Q: What is the target, and where is the site?

A: It is a DUF2795 domain-containing protein from Legionella, possibly just one domain of it. The site spans two helical stretches and nearby loops, mixing small hydrophobic patches with polar and charged side chains.

Q: The target sequence is: MSRSQDINPIEVQKYLKGINFPASKQNIIDCAKKNGAPSEVVDTIKNIKEEQFSSPTDISKHINKH

The starting antibody Fv is: VH: QVQLQESGPGLVKPSETLSLTCTVSGGSISSNNLDLGWIRQPPGKGLEWIGSIDSSGSPYYNPSLKSRVTISVDTSKNQFSLKMNSMTAADTAVYYCARQQDLFYLLLRDDDSDVDYYWGQGTLVTVSS VL: QSALTQPPSVSGAPGQRVAISCTGSSAGSLFSGLVHWYQQLPRTAPKLLIYGNDKRASGVPDRFSGSQSGTSASLVITGLQPEDEADYFCQSVDLDSYLGVFGTGTKVTVL

Here is the predicted structure of the unmutated complex.
Amino acid sequence: MSRSQDINPIEVQKYLKGINFPASKQNIIDCAKKNGAPSEVVDTIKNIKEEQFSSPTDISKHINKH
Amino acid sequence: QVQLQESGPGLVKPSETLSLTCTVSGGSISSNNLDLGWIRQPPGKGLEWIGSIDSSGSPYYNPSLKSRVTISVDTSKNQFSLKMNSMTAADTAVYYCARQQDLFYLLLRDDDSDVDYYWGQGTLVTVSS
Amino acid sequence: QSALTQPPSVSGAPGQRVAISCTGSSAGSLFSGLVHWYQQLPRTAPKLLIYGNDKRASGVPDRFSGSQSGTSASLVITGLQPEDEADYFCQSVDLDSYLGVFGTGTKVTVL
């Protein structure tokens, strides 16, 4: 099943060049938009429950959590 | 220049606990986007991550080992360590410590600077009665 | 836990091209699509060769190149040299544990 919320974390990380850590969800959204992320990637980030992230791996592990 | 050196016993009896320490010189063990971890390689075989700790102190353990593994960091000594309980002959391997950039971060890099990647020379641990 | 599959060995004469594949071994599992490559000379720790699928680490000659597509990655060595004789490992990230997962390893022999 390829639900709209089950995205490979690499497809999000591609749009995060230049991000600094620790990062807030808004920092990540802004960075993704600046790097041209499509709306589905931005929506994926918005749906993450966590608000602060310490590393790129930290973002990846939370992308598809419920 | 950053260097890592493993220290600890080369021989461990079955059922006992392995304790290894990695000493980092020429740089701090604390930095954004740097992971500290342990990898092993049985003689003549492939590489296996045991676990790592990220810059926030969050641990990541190999699921097959996590019930008997603890990785800890002592920033005051610029050291990190591995404890592995209940050793068996199957645990005989060269054990490497490593300090390296977050694996996803390597995709995000926007510059030509050197990748932060340092492993120790490895230490053979033999488990035998 | 799944491993990445590599051929056990490849060989070539000096000056030739060799390619090493690295393939996800689990059907239906998410493959991260992020692959790094390491060179391991005898009795030494592995050294980073290619990161982020296709970027060369500092000091790595341009005869080494990497690529990734789907659930597979490839390391190519052109202009093979005697010093390239070594073991080569790919590594990806396991999307369940978020820990690195190495390939099975490939011995390159220079004939």

How do they meet?

A: All structures and binding outcomes here come from computation, not measurement. Numbering is sequential along each chain. Heavy CDR-H3 lies across target I10, Q13, L16, K17, P56, T57 and S60, while CDR-H2 meets target S54, T57 and K61. The light chain reaches target N8 to I10 and T57, S60 and K61. Each variant is built on, and compared with, the best design so far.

Q: What does S to D at heavy position 58, in CDR-H2, do?

A: Predicted affinity is about unchanged. The serine has no steady contact. The aspartate forms a salt bridge with target K61 but also sits near target D58, so attraction and repulsion may cancel. The starting design stays.

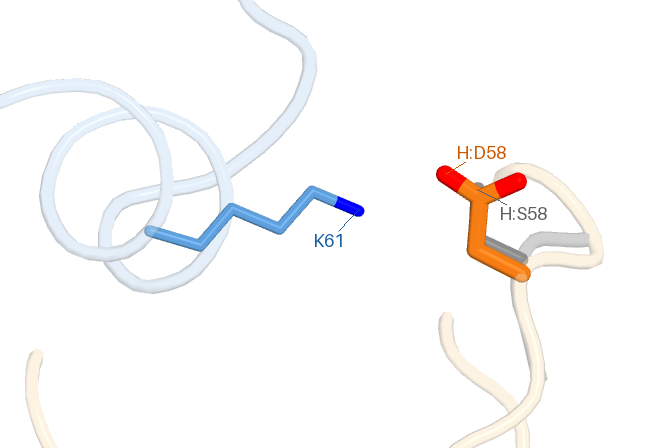
S to D at heavy position 58 beside target K61, with the old side chain gray, the new one orange and the target blue, as in all close-ups. These views use one predicted model apiece and draw its polar contacts as dashes; the text counts only contacts that most of the models share.

Q: What about Y to R at heavy position 105, in CDR-H3, with Y to H at light position 98, in CDR-L3?

A: This variant is predicted to bind far worse and is dropped. Heavy Y105 rests on target P56, while light Y98 covers target T57, S60 and K61 and hydrogen-bonds to the S60 backbone. The variant cannot be placed reliably, so its contacts are unknown.

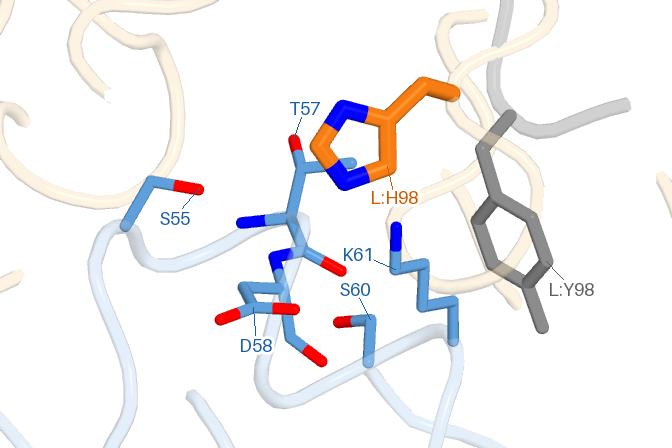
Y to H at light position 98, overlaid on the earlier pose, with target T57, S60 and K61.

Q: And Y to E at heavy position 105 alone?

A: Predicted affinity increases, making this the best design so far. The glutamate only grazes target P56, where the tyrosine rested. Heavy D54 gains a hydrogen bond to target S54, and heavy L107 and L108 reach target K14, though other contacts with target P56 and T57 lapse. An acid may suit this lysine-rich site, but no new salt bridge confirms that.

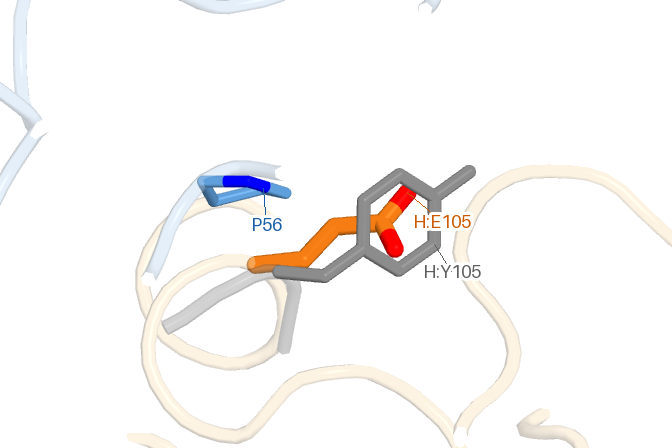
Y to E at heavy position 105, with target P56.

Q: What comes of L to A at heavy position 107 with L to Q at heavy position 108, both in CDR-H3?

A: The pair is predicted to strengthen binding, and both are carried forward. Alanine only brushes target I10 and K14, which the leucine lay against. Glutamine keeps contact with target L16 and K17 and adds a hydrogen bond to target Q13, which leucine cannot offer. That may outweigh hydrogen bonds lost to target F21 and S54, but neither substitution is isolated.

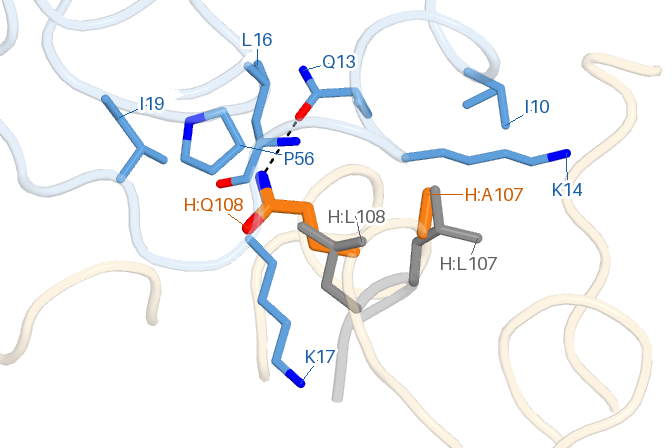
L to A at heavy position 107 and L to Q at 108, with target I10, Q13, K14, L16 and K17.

Q: How do L to I at light position 95 and Y to K at light position 98, both in CDR-L3, fare?

A: They bring a large predicted loss and are not kept. Light residue 95 moves from target P9 to S60 and K61. The lysine touches target T57 but loses the tyrosine's contact with K61, perhaps through charge repulsion. CDR-H2 also loses hydrogen bonds to target S54 and S55.

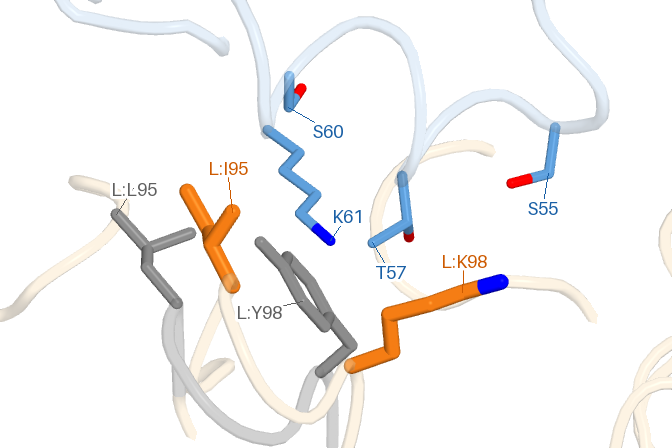
L to I at light position 95 and Y to K at 98, with the old binder overlaid on the new pose near target T57, S60 and K61.

Q: What about A to L at heavy position 107 with L to M at light position 34, in CDR-L1?

A: Predicted binding holds about level, so neither is adopted. The restored leucine lies against target I10 and Q13, and methionine meets I10 as the light-chain leucine did. Small gains and losses occur elsewhere. Extra bulk at heavy 107 seems to buy little.

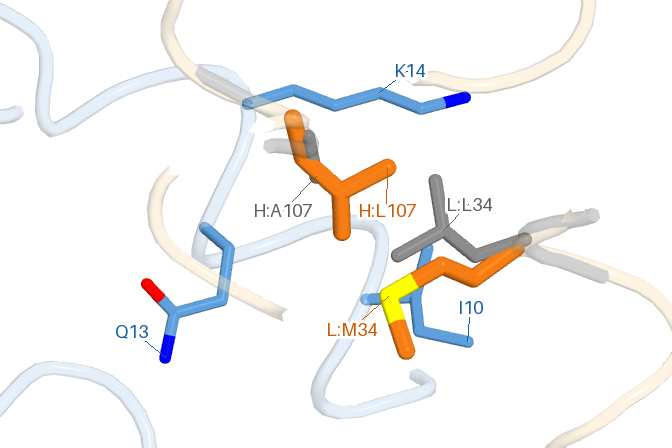
A to L at heavy position 107 and L to M at light position 34, with target I10, Q13 and K14.

Q: And S to M at heavy position 56, in CDR-H2, with L to F at heavy position 103, in CDR-H3?

A: Together they are predicted to stabilize the complex, giving a new best design so far. Methionine trades the serine's hydrogen bond to target S54 for contact with target P22 and S54, while heavy D54 and S58 take up hydrogen bonding to that target serine. The phenylalanine skims target T57, where leucine had no steady contact. Covering the nonpolar proline may help, but the credit cannot be divided.

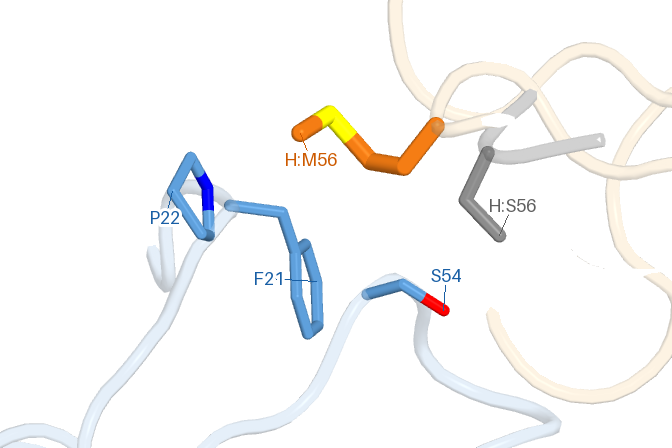
S to M at heavy position 56, with target F21, P22 and S54.

Q: What does D to L at heavy position 102, in CDR-H3, do?

A: Predicted affinity decreases sharply, no dependable pose emerges, and the aspartate stays. It sits against target P56 and hydrogen-bonds to both the backbone and side chain of target T57. Leucine is similar in size but cannot make those bonds, suggesting that they anchor the loop.

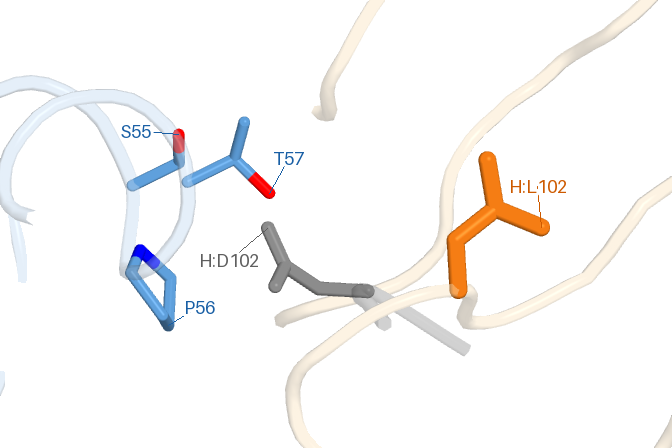
D to L at heavy position 102, overlaid on the earlier pose, with target S55, P56 and T57.

Q: What about F to R at light position 31 with S to N at light position 32, in CDR-L1?

A: There is no clear predicted change, and neither is kept. The old residues only skirt target N8. Residue 31 now makes a backbone hydrogen bond to it, and the asparagine leans against it. These contacts at the rim apparently add little.

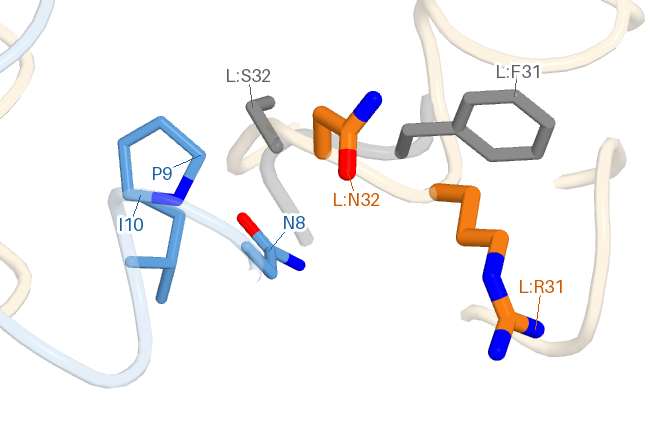
F to R at light position 31 and S to N at 32, with target N8, P9 and I10.

Q: How does F to L at heavy position 104, in CDR-H3, fare with G to P at light position 33, in CDR-L1?

A: The pair is predicted to weaken binding greatly and is set aside. The phenylalanine bridges both helices, touching target I10, Q13, P56, T57 and S60, whereas leucine retains only Q13. Proline sits closer against target I10 than glycine does, but may also constrain its loop.

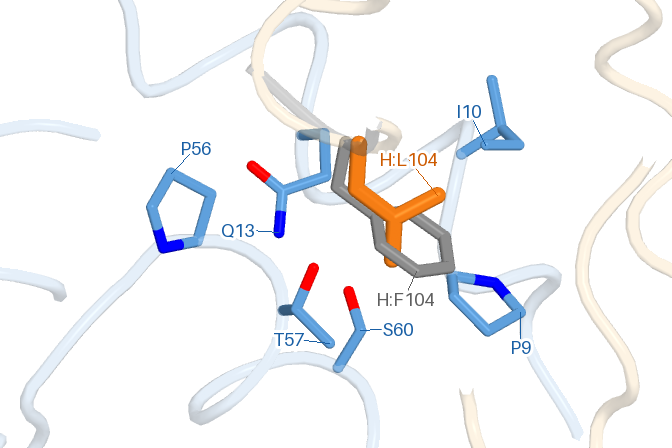
F to L at heavy position 104, with target I10, Q13, P56, T57 and S60.

Q: And F to L at heavy position 104 with G to V at light position 33?

A: This too is predicted to bind far worse and is dropped. Leucine reaches only target Q13 and T57, and valine hardly meets target N8 and I10. Heavy N33 loses target P56, and heavy A107 loses target I10. The missing ring is a likely shared cause, although both variants also remove the flexible glycine.

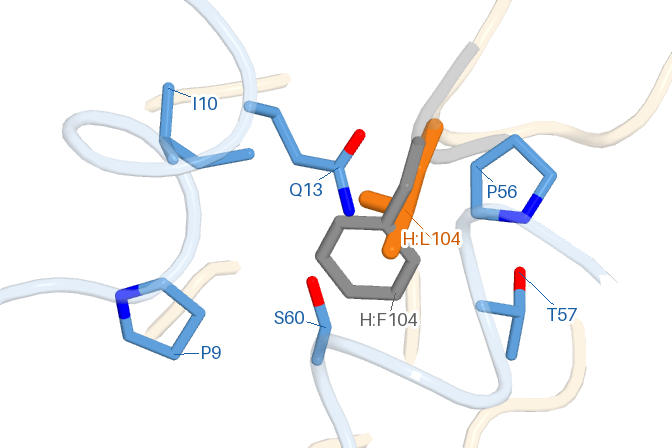
F to L at heavy position 104 in this variant, with target I10, Q13, P56, T57 and S60.

Q: What follows from D to F at heavy position 54, in CDR-H2, with S to R at light position 32?

A: A predicted loss, so neither is retained. The aspartate hydrogen-bonds to target S54 and S55, while phenylalanine lies against target T57 instead. Heavy M56 and S58 lose their contacts too. Light residue 32 gains closer contact and a backbone hydrogen bond with target N8, which seemingly cannot offset the disruption in CDR-H2.

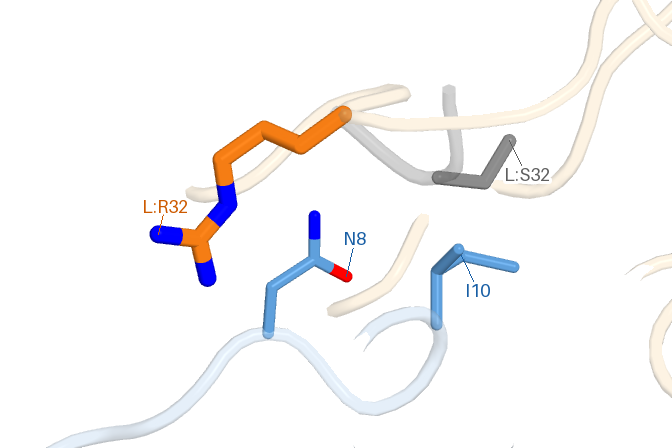
S to R at light position 32, with target N8 and I10.

Q: And D to G at heavy position 54 alone?

A: It is predicted to destabilize the complex, so the aspartate remains. Glycine makes no lasting contact, and heavy S58 again loses its hydrogen bond to target S54. With both a bulky and a tiny replacement faring worse, the aspartate's hydrogen bonds probably organize this patch.

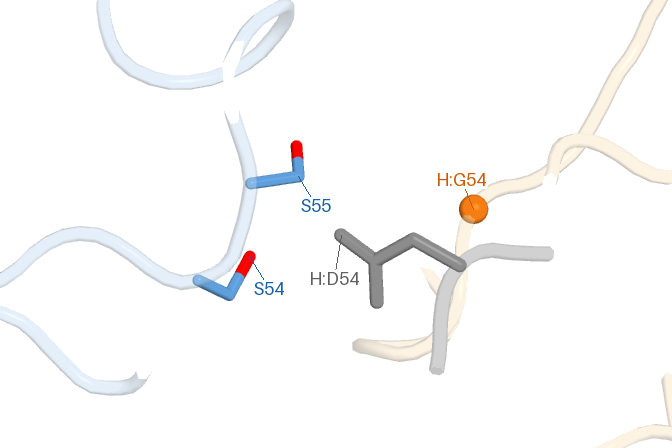
D to G at heavy position 54, with target S54 and S55.

Q: What about D to Q at heavy position 102 with A to F at heavy position 107?

A: Predicted affinity falls steeply, and the variant is discarded. Its pose is too uncertain to read contacts from. Glutamine is longer and uncharged, so may miss the aspartate's bonds to target T57. Phenylalanine might also crowd target I10, where the alanine sits.

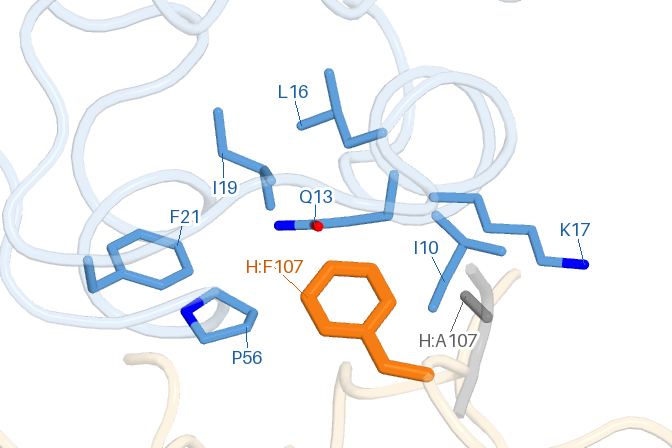
A to F at heavy position 107, overlaid on the earlier pose, with target I10, Q13, L16 and K17.

Q: How do Y to S at heavy position 60, in CDR-H2, and Q to S at heavy position 108 fare?

A: They are predicted to bind much worse and are not kept. Serine 60 hydrogen-bonds to target K61 but gives up the ring's cover of target T57 and K61. Serine 108 touches target K14 and K17, losing the glutamine's bond to Q13 and contact with L16. Either shortened side chain could be responsible.

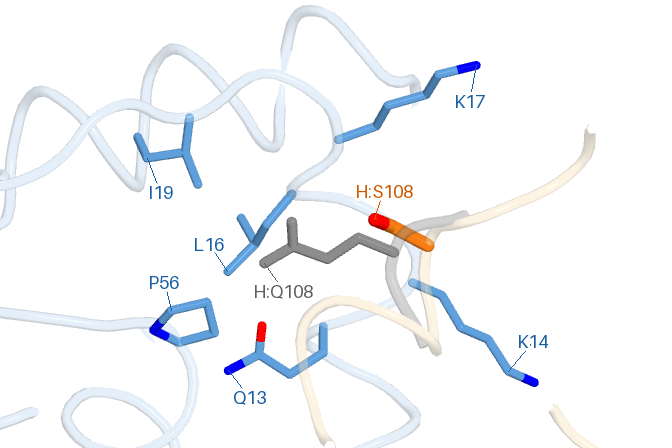
Q to S at heavy position 108, with target Q13, K14, L16 and K17.

Q: What about F to Y at heavy position 104 with Y to K at light position 98?

A: The predicted loss is large, no trustworthy pose is found, and both are dropped. The added hydroxyl may not fit where the phenylalanine sits between the helices. However, lysine also removes the light-chain ring from target T57, S60 and K61, and it appears in an earlier large predicted loss.

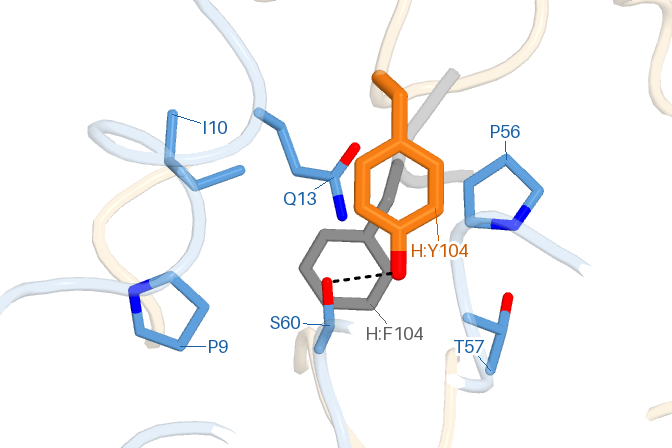
F to Y at heavy position 104, with target I10, Q13, P56, T57 and S60.

Q: And F to K at heavy position 104 with Y to L at light position 98?

A: This is predicted to destabilize the complex severely and is not adopted. Its placement is unresolved. Both rings that meet target T57 and S60 are gone, and lysine may be ill-suited to the nonpolar surface of target I10 and P56.

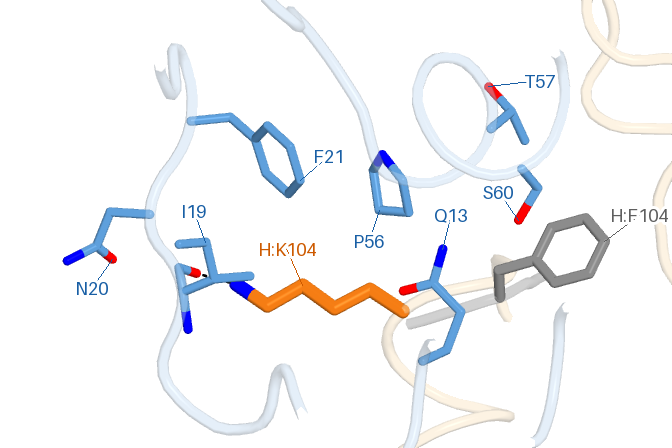
F to K at heavy position 104, with target Q13, P56, T57 and S60.

Q: What does D to I at heavy position 102 do with D to K at heavy position 110, also in CDR-H3?

A: Predicted affinity decreases greatly, and both aspartates stay. The hydrogen bonds to target T57 and the salt bridge from heavy D110 to target K17 vanish, and neither new residue holds a contact. The pose shifts, with heavy F103 meeting target I10 as heavy F104 leaves it. Losing heavy D102 could suffice, so the charge reversal's share is unclear.

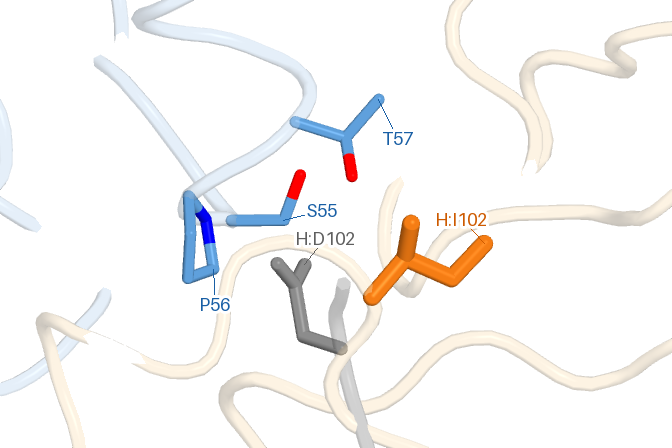
D to I at heavy position 102, with target S55, P56 and T57.

Q: Which design is best overall?

A: The one with heavy M56, F103, E105, A107 and Q108 and an unchanged light chain. It is predicted to bind far better than the start, with a confidently modelled interface.

Its sequence is: VH: QVQLQESGPGLVKPSETLSLTCTVSGGSISSNNLDLGWIRQPPGKGLEWIGSIDSMGSPYYNPSLKSRVTISVDTSKNQFSLKMNSMTAADTAVYYCARQQDFFELAQRDDDSDVDYYWGQGTLVTVSS VL: QSALTQPPSVSGAPGQRVAISCTGSSAGSLFSGLVHWYQQLPRTAPKLLIYGNDKRASGVPDRFSGSQSGTSASLVITGLQPEDEADYFCQSVDLDSYLGVFGTGTKVTVL

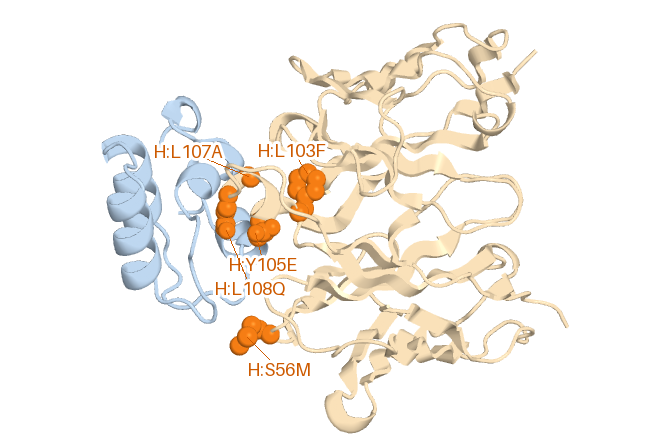
The whole final complex, with the target pale blue, the binder pale orange and side chains that differ from the start as orange spheres.

Q: What does this target want from a binder?

A: The predictions favor short acidic side chains that accept hydrogen bonds: heavy D102 at target T57, and heavy D54 at target S54 and S55. Single substitutions support both, and also favor glutamate over tyrosine at heavy 105.

They also appear to favor aromatic rings, with heavy F104 bridging target I10 and P56, and heavy Y60 and light Y98 covering target T57 and K61, though this evidence comes only from paired substitutions. The same caution applies to heavy M56 at target P22, heavy Q108 at target Q13 and heavy D110 at target K17.

The predictions argue against removing the anchoring aspartates, shrinking those rings or placing positive charge beside the target's lysines. Extra contacts at target N8, or a salt bridge to target K61 that brings an acid near target D58, offer no predicted gain.